The binder covers a mixed surface on tail tubular protein A from Kiloniella: one face of a helix, a stretch of β-strand rich in arginine, and neighbouring loops that carry several acidic side chains. Small nonpolar patches lie among these charges. The binder is a 121-residue nanobody (VHH), whose three variable loops are called CDR1, CDR2 and CDR3.

Target sequence: MSSKVEICRDALQILGDKSIVSLEDSSKEARQCKIAYPRAVETVLRAYPWSCAIRRVKLAVSAEASAFGEWKRYRRPVDDIQVLPITTTGEANGLPVTYQLEGRYILCHQDAPLYYRYISSEVEPSDMPPDLRRVVAAQLAVRLAEVLTGSQTKLNMALGLYRNDLALAKASDMMEDGVSNIVPSSWVEARN

Starting binder sequence: QVQLVETGGGLVQPGGSLRLSCTASGFTISFYAMNWVRQAPGKGLEWLSGISNLEGRTYYADSVKGRFTISRDNAKNTLYLQMNSLQPDDTAVYFCARTSTGPNGNVKYYWGQGTQVTVSS

Computed backbone of the complex, before any changes:
Amino acid sequence: MSSKVEICRDALQILGDKSIVSLEDSSKEARQCKIAYPRAVETVLRAYPWSCAIRRVKLAVSAEASAFGEWKRYRRPVDDIQVLPITTTGEANGLPVTYQLEGRYILCHQDAPLYYRYISSEVEPSDMPPDLRRVVAAQLAVRLAEVLTGSQTKLNMALGLYRNDLALAKASDMMEDGVSNIVPSSWVEARN
Amino acid sequence: QVQLVETGGGLVQPGGSLRLSCTASGFTISFYAMNWVRQAPGKGLEWLSGISNLEGRTYYADSVKGRFTISRDNAKNTLYLQMNSLQPDDTAVYFCARTSTGPNGNVKYYWGQGTQVTVSS
Repeated sequence: MSSKVEICRDALQILGDKSIVSLEDSSKEARQCKIAYPRAVETVLRAYPWSCAIRRVKLAVSAEASAFGEWKRYRRPVDDIQVLPITTTGEANGLPVTYQLEGRYILCHQDAPLYYRYISSEVEPSDMPPDLRRVVAAQLAVRLAEVLTGSQTKLNMALGLYRNDLALAKASDMMEDGVSNIVPSSWVEARN
Repeated sequence: QVQLVETGGGLVQPGGSLRLSCTASGFTISFYAMNWVRQAPGKGLEWLSGISNLEGRTYYADSVKGRFTISRDNAKNTLYLQMNSLQPDDTAVYFCARTSTGPNGNVKYYWGQGTQVTVSS
């Protein structure tokens, strides 16, 4: 709760702009943060496979058959923004599964259940390490710079901060990675 | 406590329309991917539609694409499913569902109690 507002407050502070108390405030700053925040988060989450964003599911075969007979079709979860390497066991170091991506579907020969890992858009700020939250704040500042300040100088400063903080956060995340467990199958995918 | 309550079901004639509502409490729906699923008598769960927490992107199963529309009202913390051109095969209990993250990134789901939709002459 306060962590999402805190990220927005940090972004506004980077720009030297007026702060907010809540995203539901009637100010321009609150409105622009509310619009820009999910976009900033997605941009950062797509930039690197963050440990806190990894999700694990077992996928069932989609109801529609593949055009290529023996290929099986698996529907990606709604929150899925990036496919991670697929293995027969779901372990990162397991036997690779050859697959193709077509829209929201994964096509492969692997029999159900498909042990699937992905990057989720559903990452609460409280689950982000502090250096990742800093990256999100910097990206948010980049997105807000023109609409709130009109300043090329502040935009360039925010871009520089973003690039630097992103590199540091990636390095820190690599050092902190641990072993993840396999999750239960997704009931939603059994019908598609 | 996370809670989902579906309403708006009922009896309609073939070709008719219904609007289902799902009121959420204990969380803000805009932060989570939300889903509609249904269960016809004697059948398993069928995913119908989803709306992402990223700018409200929407997705539909092929069986309902063009007939059903998912939407949400963040101010009312409510998810909707507008169902048009209903046919007897759409008869089912309809549920809204939210994903959740368990320990170590394990995914689990919260569901409501469901609302009955019956399409018959």

All structures and binding effects here are computed, so measurements at the bench could tell a different story. Residues are numbered sequentially along each chain, without an antibody numbering scheme. Each variant is built from and compared with the parent sequence, meaning the best design up to that point.

## Variant 1: V107L

Note that V107L is expected to weaken the complex with the target greatly. In the parent sequence, V107 of CDR3 rests against target R55 and V57, on the strand. With leucine, the binder can no longer be placed reliably. Both side chains are nonpolar, so shape is the likely issue: valine is shorter, and its branched β-carbon suits an extended backbone. V107 stays.

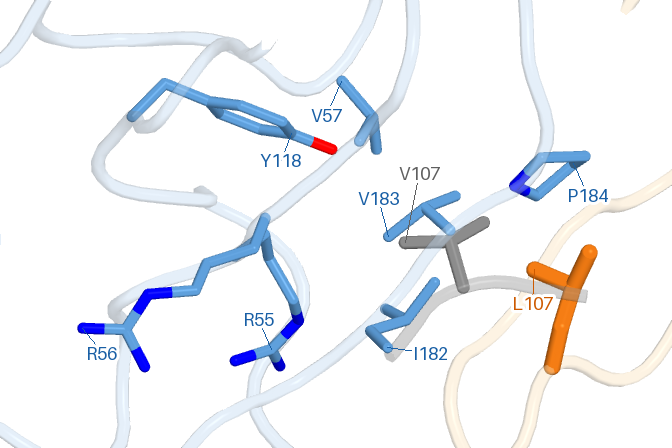
V107L beside target R55, R56 and V57, with the old side chain in gray, the new one in orange and target residues in blue. Dashes in these pictures mark polar contacts in a single prediction; the discussion ignores those that don't recur across predictions.

## Variant 2: Y109M

Y109M is predicted to be unfavorable for binding. Y109, also in CDR3, lies against target W187, and the methionine variant yields no dependable model of the complex. A flexible chain is probably a poor substitute for a flat ring beside tryptophan. The edit is dropped.

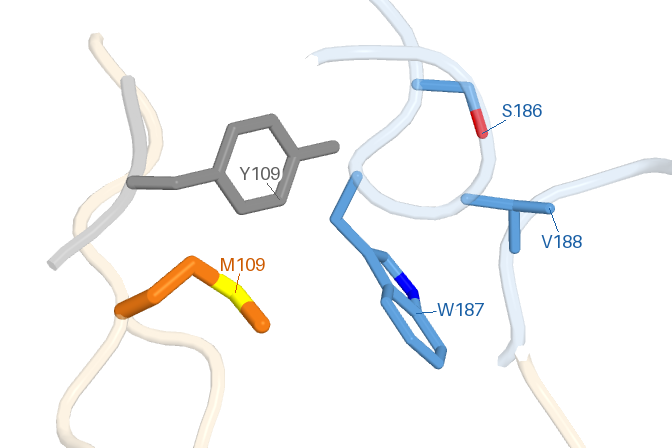
Y109M with target S186, W187 and V188.

## Variant 3: Y59N

Under Y59N, the computed affinity of this binder moves sharply downward. Y59 of CDR2 leans on target V78 and R104, whereas with asparagine the binding arrangement is uncertain. Tyrosine can cover both a valine and the long stem of an arginine, which a short polar amide presumably cannot. Y59 is retained.

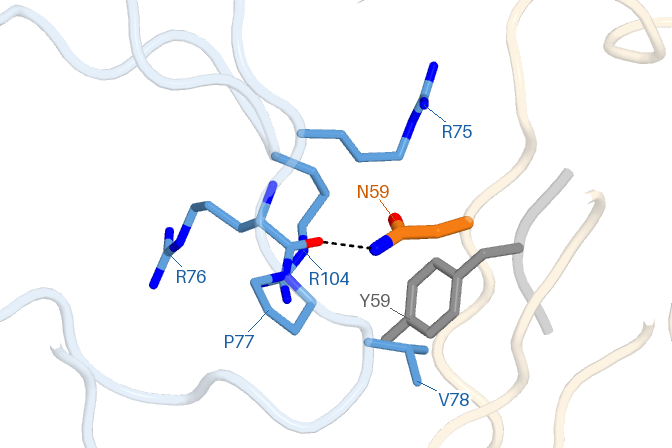
Y59N near target R75, P77, V78 and R104.

## Variant 4: G50H

G50H is flagged in the prediction as probably far looser than the parent sequence. G50 of CDR2 only grazes target V78, and no trustworthy placement emerges with histidine. A light contact need not mean spare room, since glycine may be what lets the target loop come so close. The parent sequence stands.

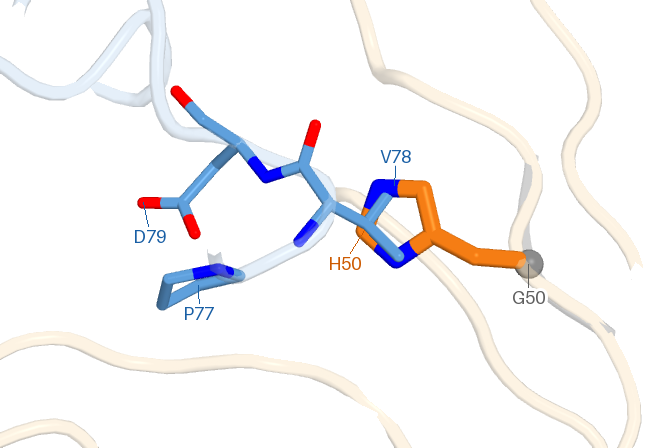
G50H overlaid on the parent pose, with target P77, V78 and D79.

## Variant 5: Y109I

Y109I is expected to weaken the complex considerably. It removes the ring that meets target W187, and the model cannot settle where the variant sits. Methionine and isoleucine both fall short here, suggesting that nonpolar character alone does not replace tyrosine in this parent sequence. Y109 stays.

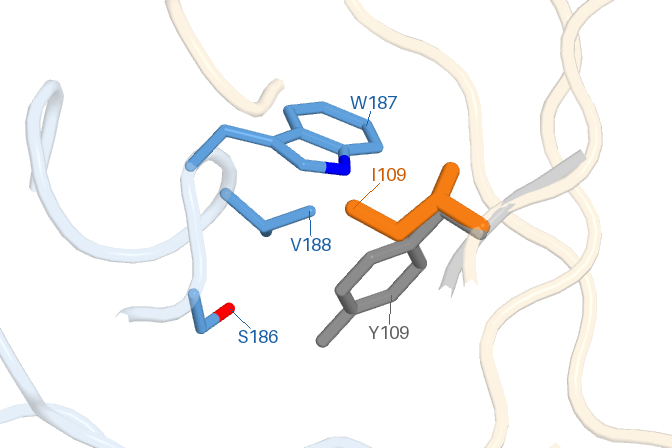
Y109I with target S186, W187 and V188.

## Variant 6: F31S and N104R

Together, F31S and N104R are predicted to be strongly favorable for binding. In CDR1, position 31 has only marginal contact with target E122, as either phenylalanine or serine. In CDR3, N104 skims target R56 and N181, and the new arginine puts a positive charge near that same R56, which would not ordinarily help.

The binder also repositions. Its N53 now meets target E122, its L54 reaches target V41, and its R57 is no longer close to the positive target R46, although its E55 approaches the negative target E42. The gain may come from this new seating, or from having a small polar residue beside an acidic loop, but neither edit can be credited alone. Both enter the parent sequence.

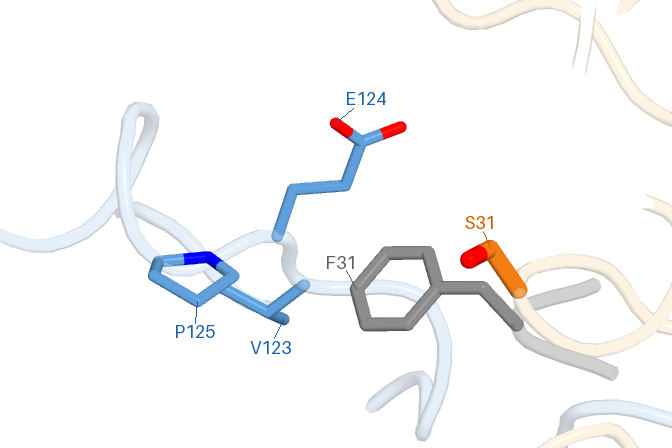
F31S beside target V123, E124 and P125.

## Variant 7: E55L

Under E55L, the modelled affinity moves upward. E55 of CDR2 forms a salt bridge with target R39 in the starting design, but in the current parent sequence it sits near target E42, acid beside acid. Leucine instead lies against target P38 and R39 on the helix. It plausibly removes a repulsion and adds nonpolar contact in one step. L55 is carried forward.

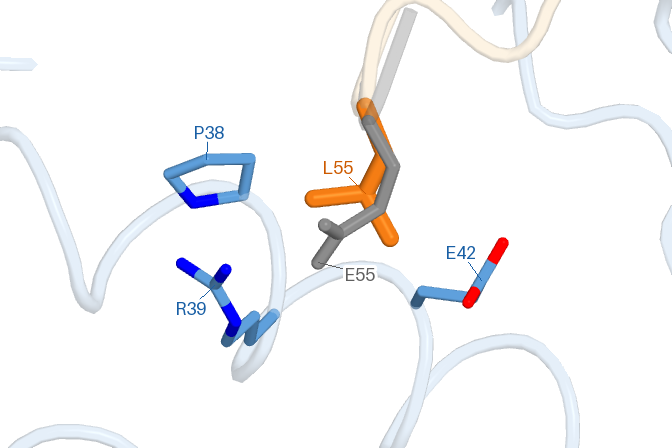
E55L with target P38, R39 and E42.

## Variant 8: G102D

The prediction flags G102D as probably tighter than the parent sequence. Neither glycine nor aspartate at this CDR3 position keeps a consistent contact with the target, so direct contacts do not explain the result. Nearby, binder N106 gains a hydrogen bond to target R56. Replacing a flexible glycine may bias the loop toward a useful shape, though this is an inference. D102 joins the parent sequence.

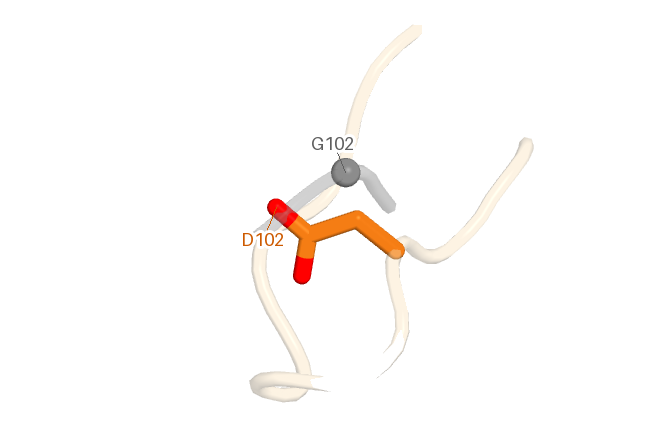
G102D, with no target residue near enough to be drawn.

## Variant 9: S52F and V107D

Note that S52F with V107D is expected to weaken the complex severely. S52 of CDR2 brushes target V78, while binder V107 lies on target R55 and V57 and shares a backbone hydrogen bond with target R56. The variant has no reliable bound structure. Phenylalanine may crowd the target loop, and aspartate may forfeit a nonpolar fit despite the nearby arginines, but the two effects cannot be separated. Neither edit is kept.

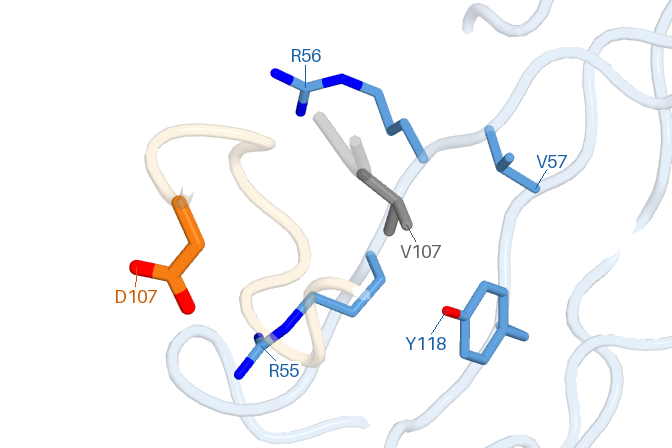
V107D overlaid on the parent pose, with target R55, R56, V57 and Y118.

## Variant 10: Y59T

Y59T is computed to be highly unfavorable for binding. Where tyrosine sits firmly against target V78 and R104, threonine hardly reaches either. Taken with Y59N, this suggests that the position needs a large side chain to span those two residues. Y59 remains.

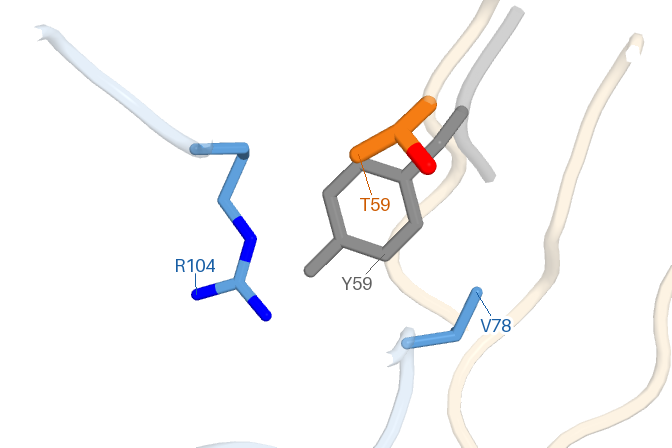
Y59T with target V78 and R104.

## Variant 11: A33R

Under A33R, the predicted affinity falls steeply. A33 of CDR1 tucks against target V78 and D79, and its backbone hydrogen-bonds to target E122. With arginine, the complex cannot be modelled with confidence. A positive charge might seem suited to these acidic neighbours, but a space that fits a methyl group probably cannot take so long a chain. A33 is kept.

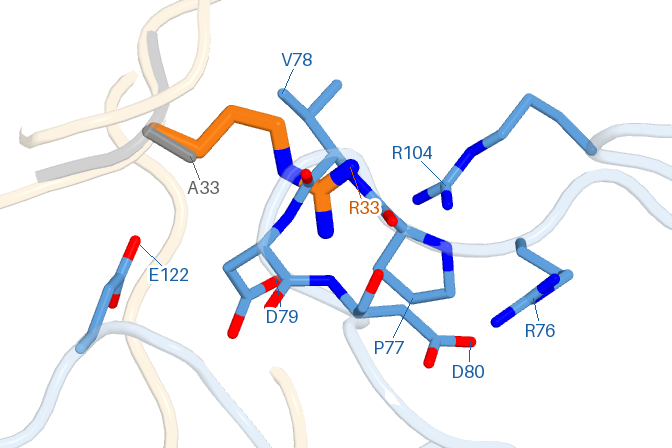
A33R overlaid on the parent pose, with target V78, D79, D80 and E122.

## Variant 12: N106Y

N106Y is flagged as probably indistinguishable from the parent sequence in predicted binding. The hydrogen bond from this CDR3 asparagine to target R56 gives way to a tyrosine resting against the same arginine, and binder N53 gains contact with target E122. One kind of interaction appears to compensate for the other. With no clear gain, N106 stays.

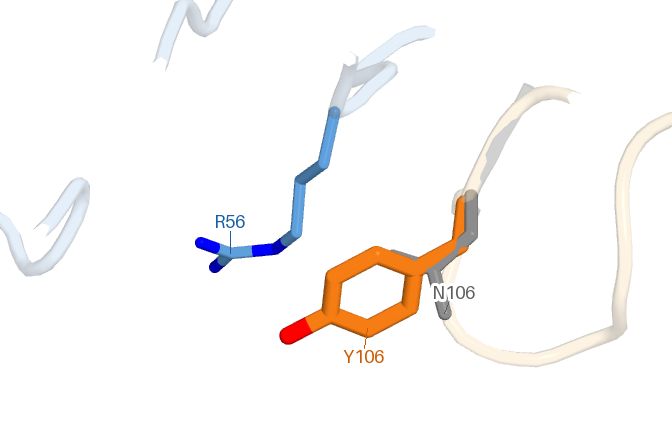
N106Y beside target R56.

## Variant 13: N106D and K108F

N106D and K108F together are expected to weaken the complex substantially. Aspartate at 106 loses the hydrogen bond to target R56 and keeps only a glancing contact, despite their opposite charges. Position 108 of CDR3 has no lasting target contact before or after. The binder moves, so that its W47 meets target V78 and its N53 meets target E122, while its L55 leaves target R39.

Both edits make CDR3 more negative and could alter its shape, but the loss cannot be assigned to either alone. Both are dropped.

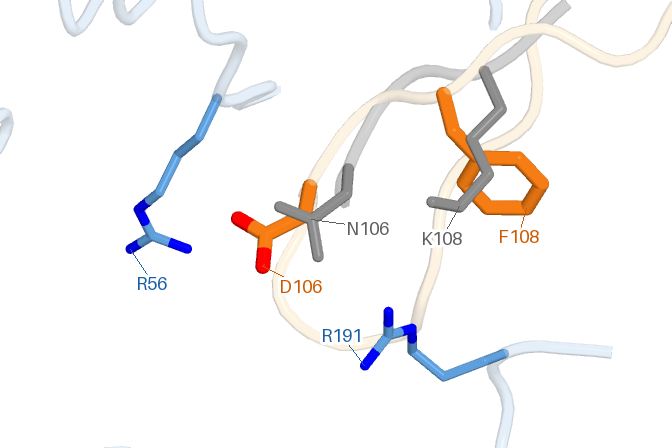
N106D and K108F with target R56 and R191.

## Variant 14: G50M

G50M is predicted to be very unfavorable for binding. Methionine presses against target V78 and E122, where glycine only grazes V78, and the binder settles differently. New contacts link binder W47, S52 and N53 to target V78, E122 and K4, respectively. However, binder Y32 loses its contact with target E122, and binder A33 comes away from target V78 and D79.

As with histidine, bulk at position 50 seems incompatible with the original seating, and the added contacts apparently do not repay the disturbance to CDR1. G50 stays.

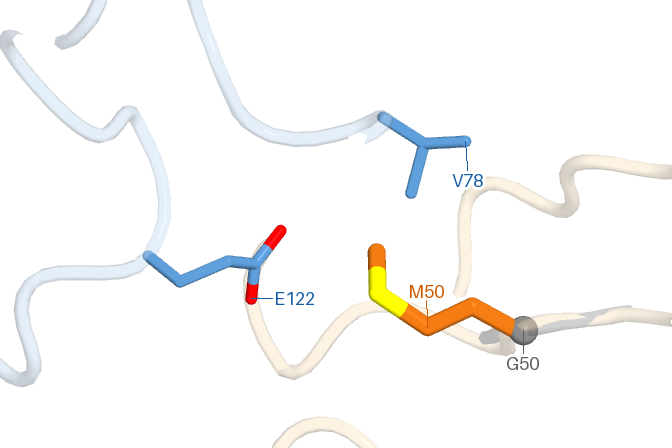
G50M with target V78 and E122, the parent binder overlaid on the variant's pose.

## Variant 15: L54I

Under L54I, the computed affinity moves downward. At this CDR2 position, both isomers touch target P38, V41, E42 and S121, so the list of partners does not explain the loss. The binder does shift, bringing its R104 near the similarly charged target R56. Branching closer to the backbone may fit the helix less comfortably. L54 is retained.

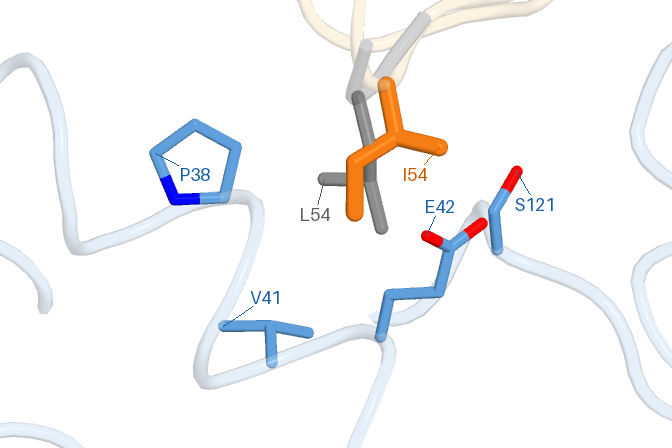
L54I among target P38, V41, E42 and S121.

## Variant 16: L54H and R57Q

The model flags L54H with R57Q as probably much looser than the parent sequence. Binder L54 nestles between the target helix and S121, and binder R57, also in CDR2, forms a salt bridge with target E42. The variant cannot be positioned with any certainty. Histidine brings a polar ring to the leucine's site, and glutamine lacks the charge for the bridge. Either or both could be responsible, and neither is kept.

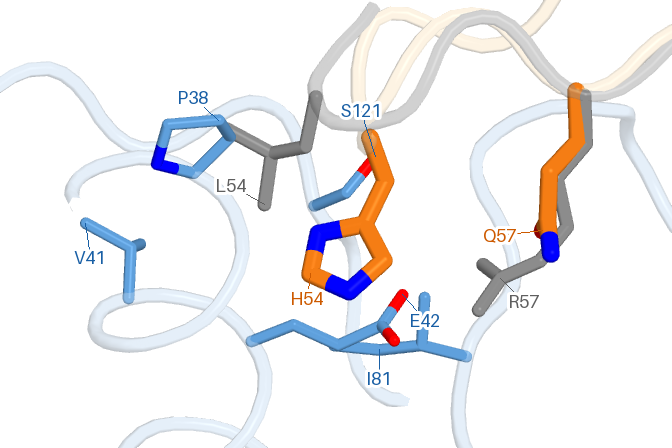
L54H and R57Q overlaid on the parent pose, with target P38, V41, E42 and S121.

## Variant 17: L55E

Note that L55E is expected to weaken the complex with the target. The leucine's contacts with target P38 and R39 disappear, and a negative charge returns beside target E42. This reverses variant 7, now with D102 present, and supports the same reading: the helix appears to prefer a nonpolar side chain to an acid here. L55 stays.

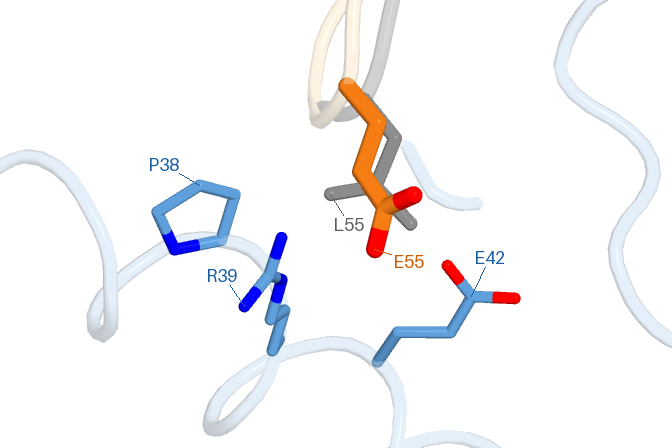
L55E with target P38, R39 and E42.

## The resulting design and its interface

The best design overall is variant 8, which carries F31S, E55L, G102D and N104R. It is predicted to bind far better than the starting sequence, and its interface is modelled with confidence.

Final binder sequence: QVQLVETGGGLVQPGGSLRLSCTASGFTISSYAMNWVRQAPGKGLEWLSGISNLLGRTYYADSVKGRFTISRDNAKNTLYLQMNSLQPDDTAVYFCARTSTDPRGNVKYYWGQGTQVTVSS

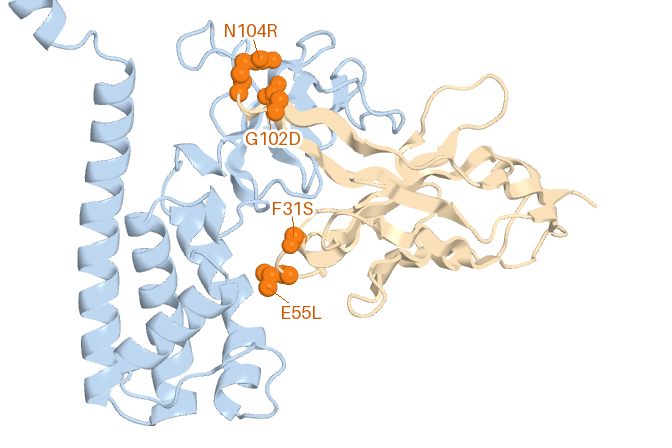
The whole final complex, with the target in pale blue, the binder in pale orange and the side chains that differ from the start as orange spheres.

Against the target helix, the predictions favor leucines at binder positions 54 and 55, along with the salt bridge from binder R57 to target E42, although R57 is never edited alone. Around target V78, they favor very small residues at binder positions 33 and 50 and a broad tyrosine at 59. The target's S121, E122 and E124 receive hydrogen bonds from binder N53, T99 and S31, respectively, and binder Y32 also lies against E122.

Along the strand, the predictions favor a compact valine at binder position 107 and a CDR3 whose backbone, at positions 104, 105 and 107, hydrogen-bonds to target R56. Binder position 106 accepts asparagine or tyrosine, D102 seems to help indirectly, and S31 and R104 are supported only as a pair. Tyrosine is preferred at binder position 109 in the starting design, although its contact with target W187 is not part of the final modelled interface.

The predictions disfavor bulk at binder positions 33 and 50, short polar side chains at 59 and glutamate at 55. They also caution against adding a charge merely because an opposite one is near, and against assuming that exchanges as mild as L54I or V107L are harmless on this surface.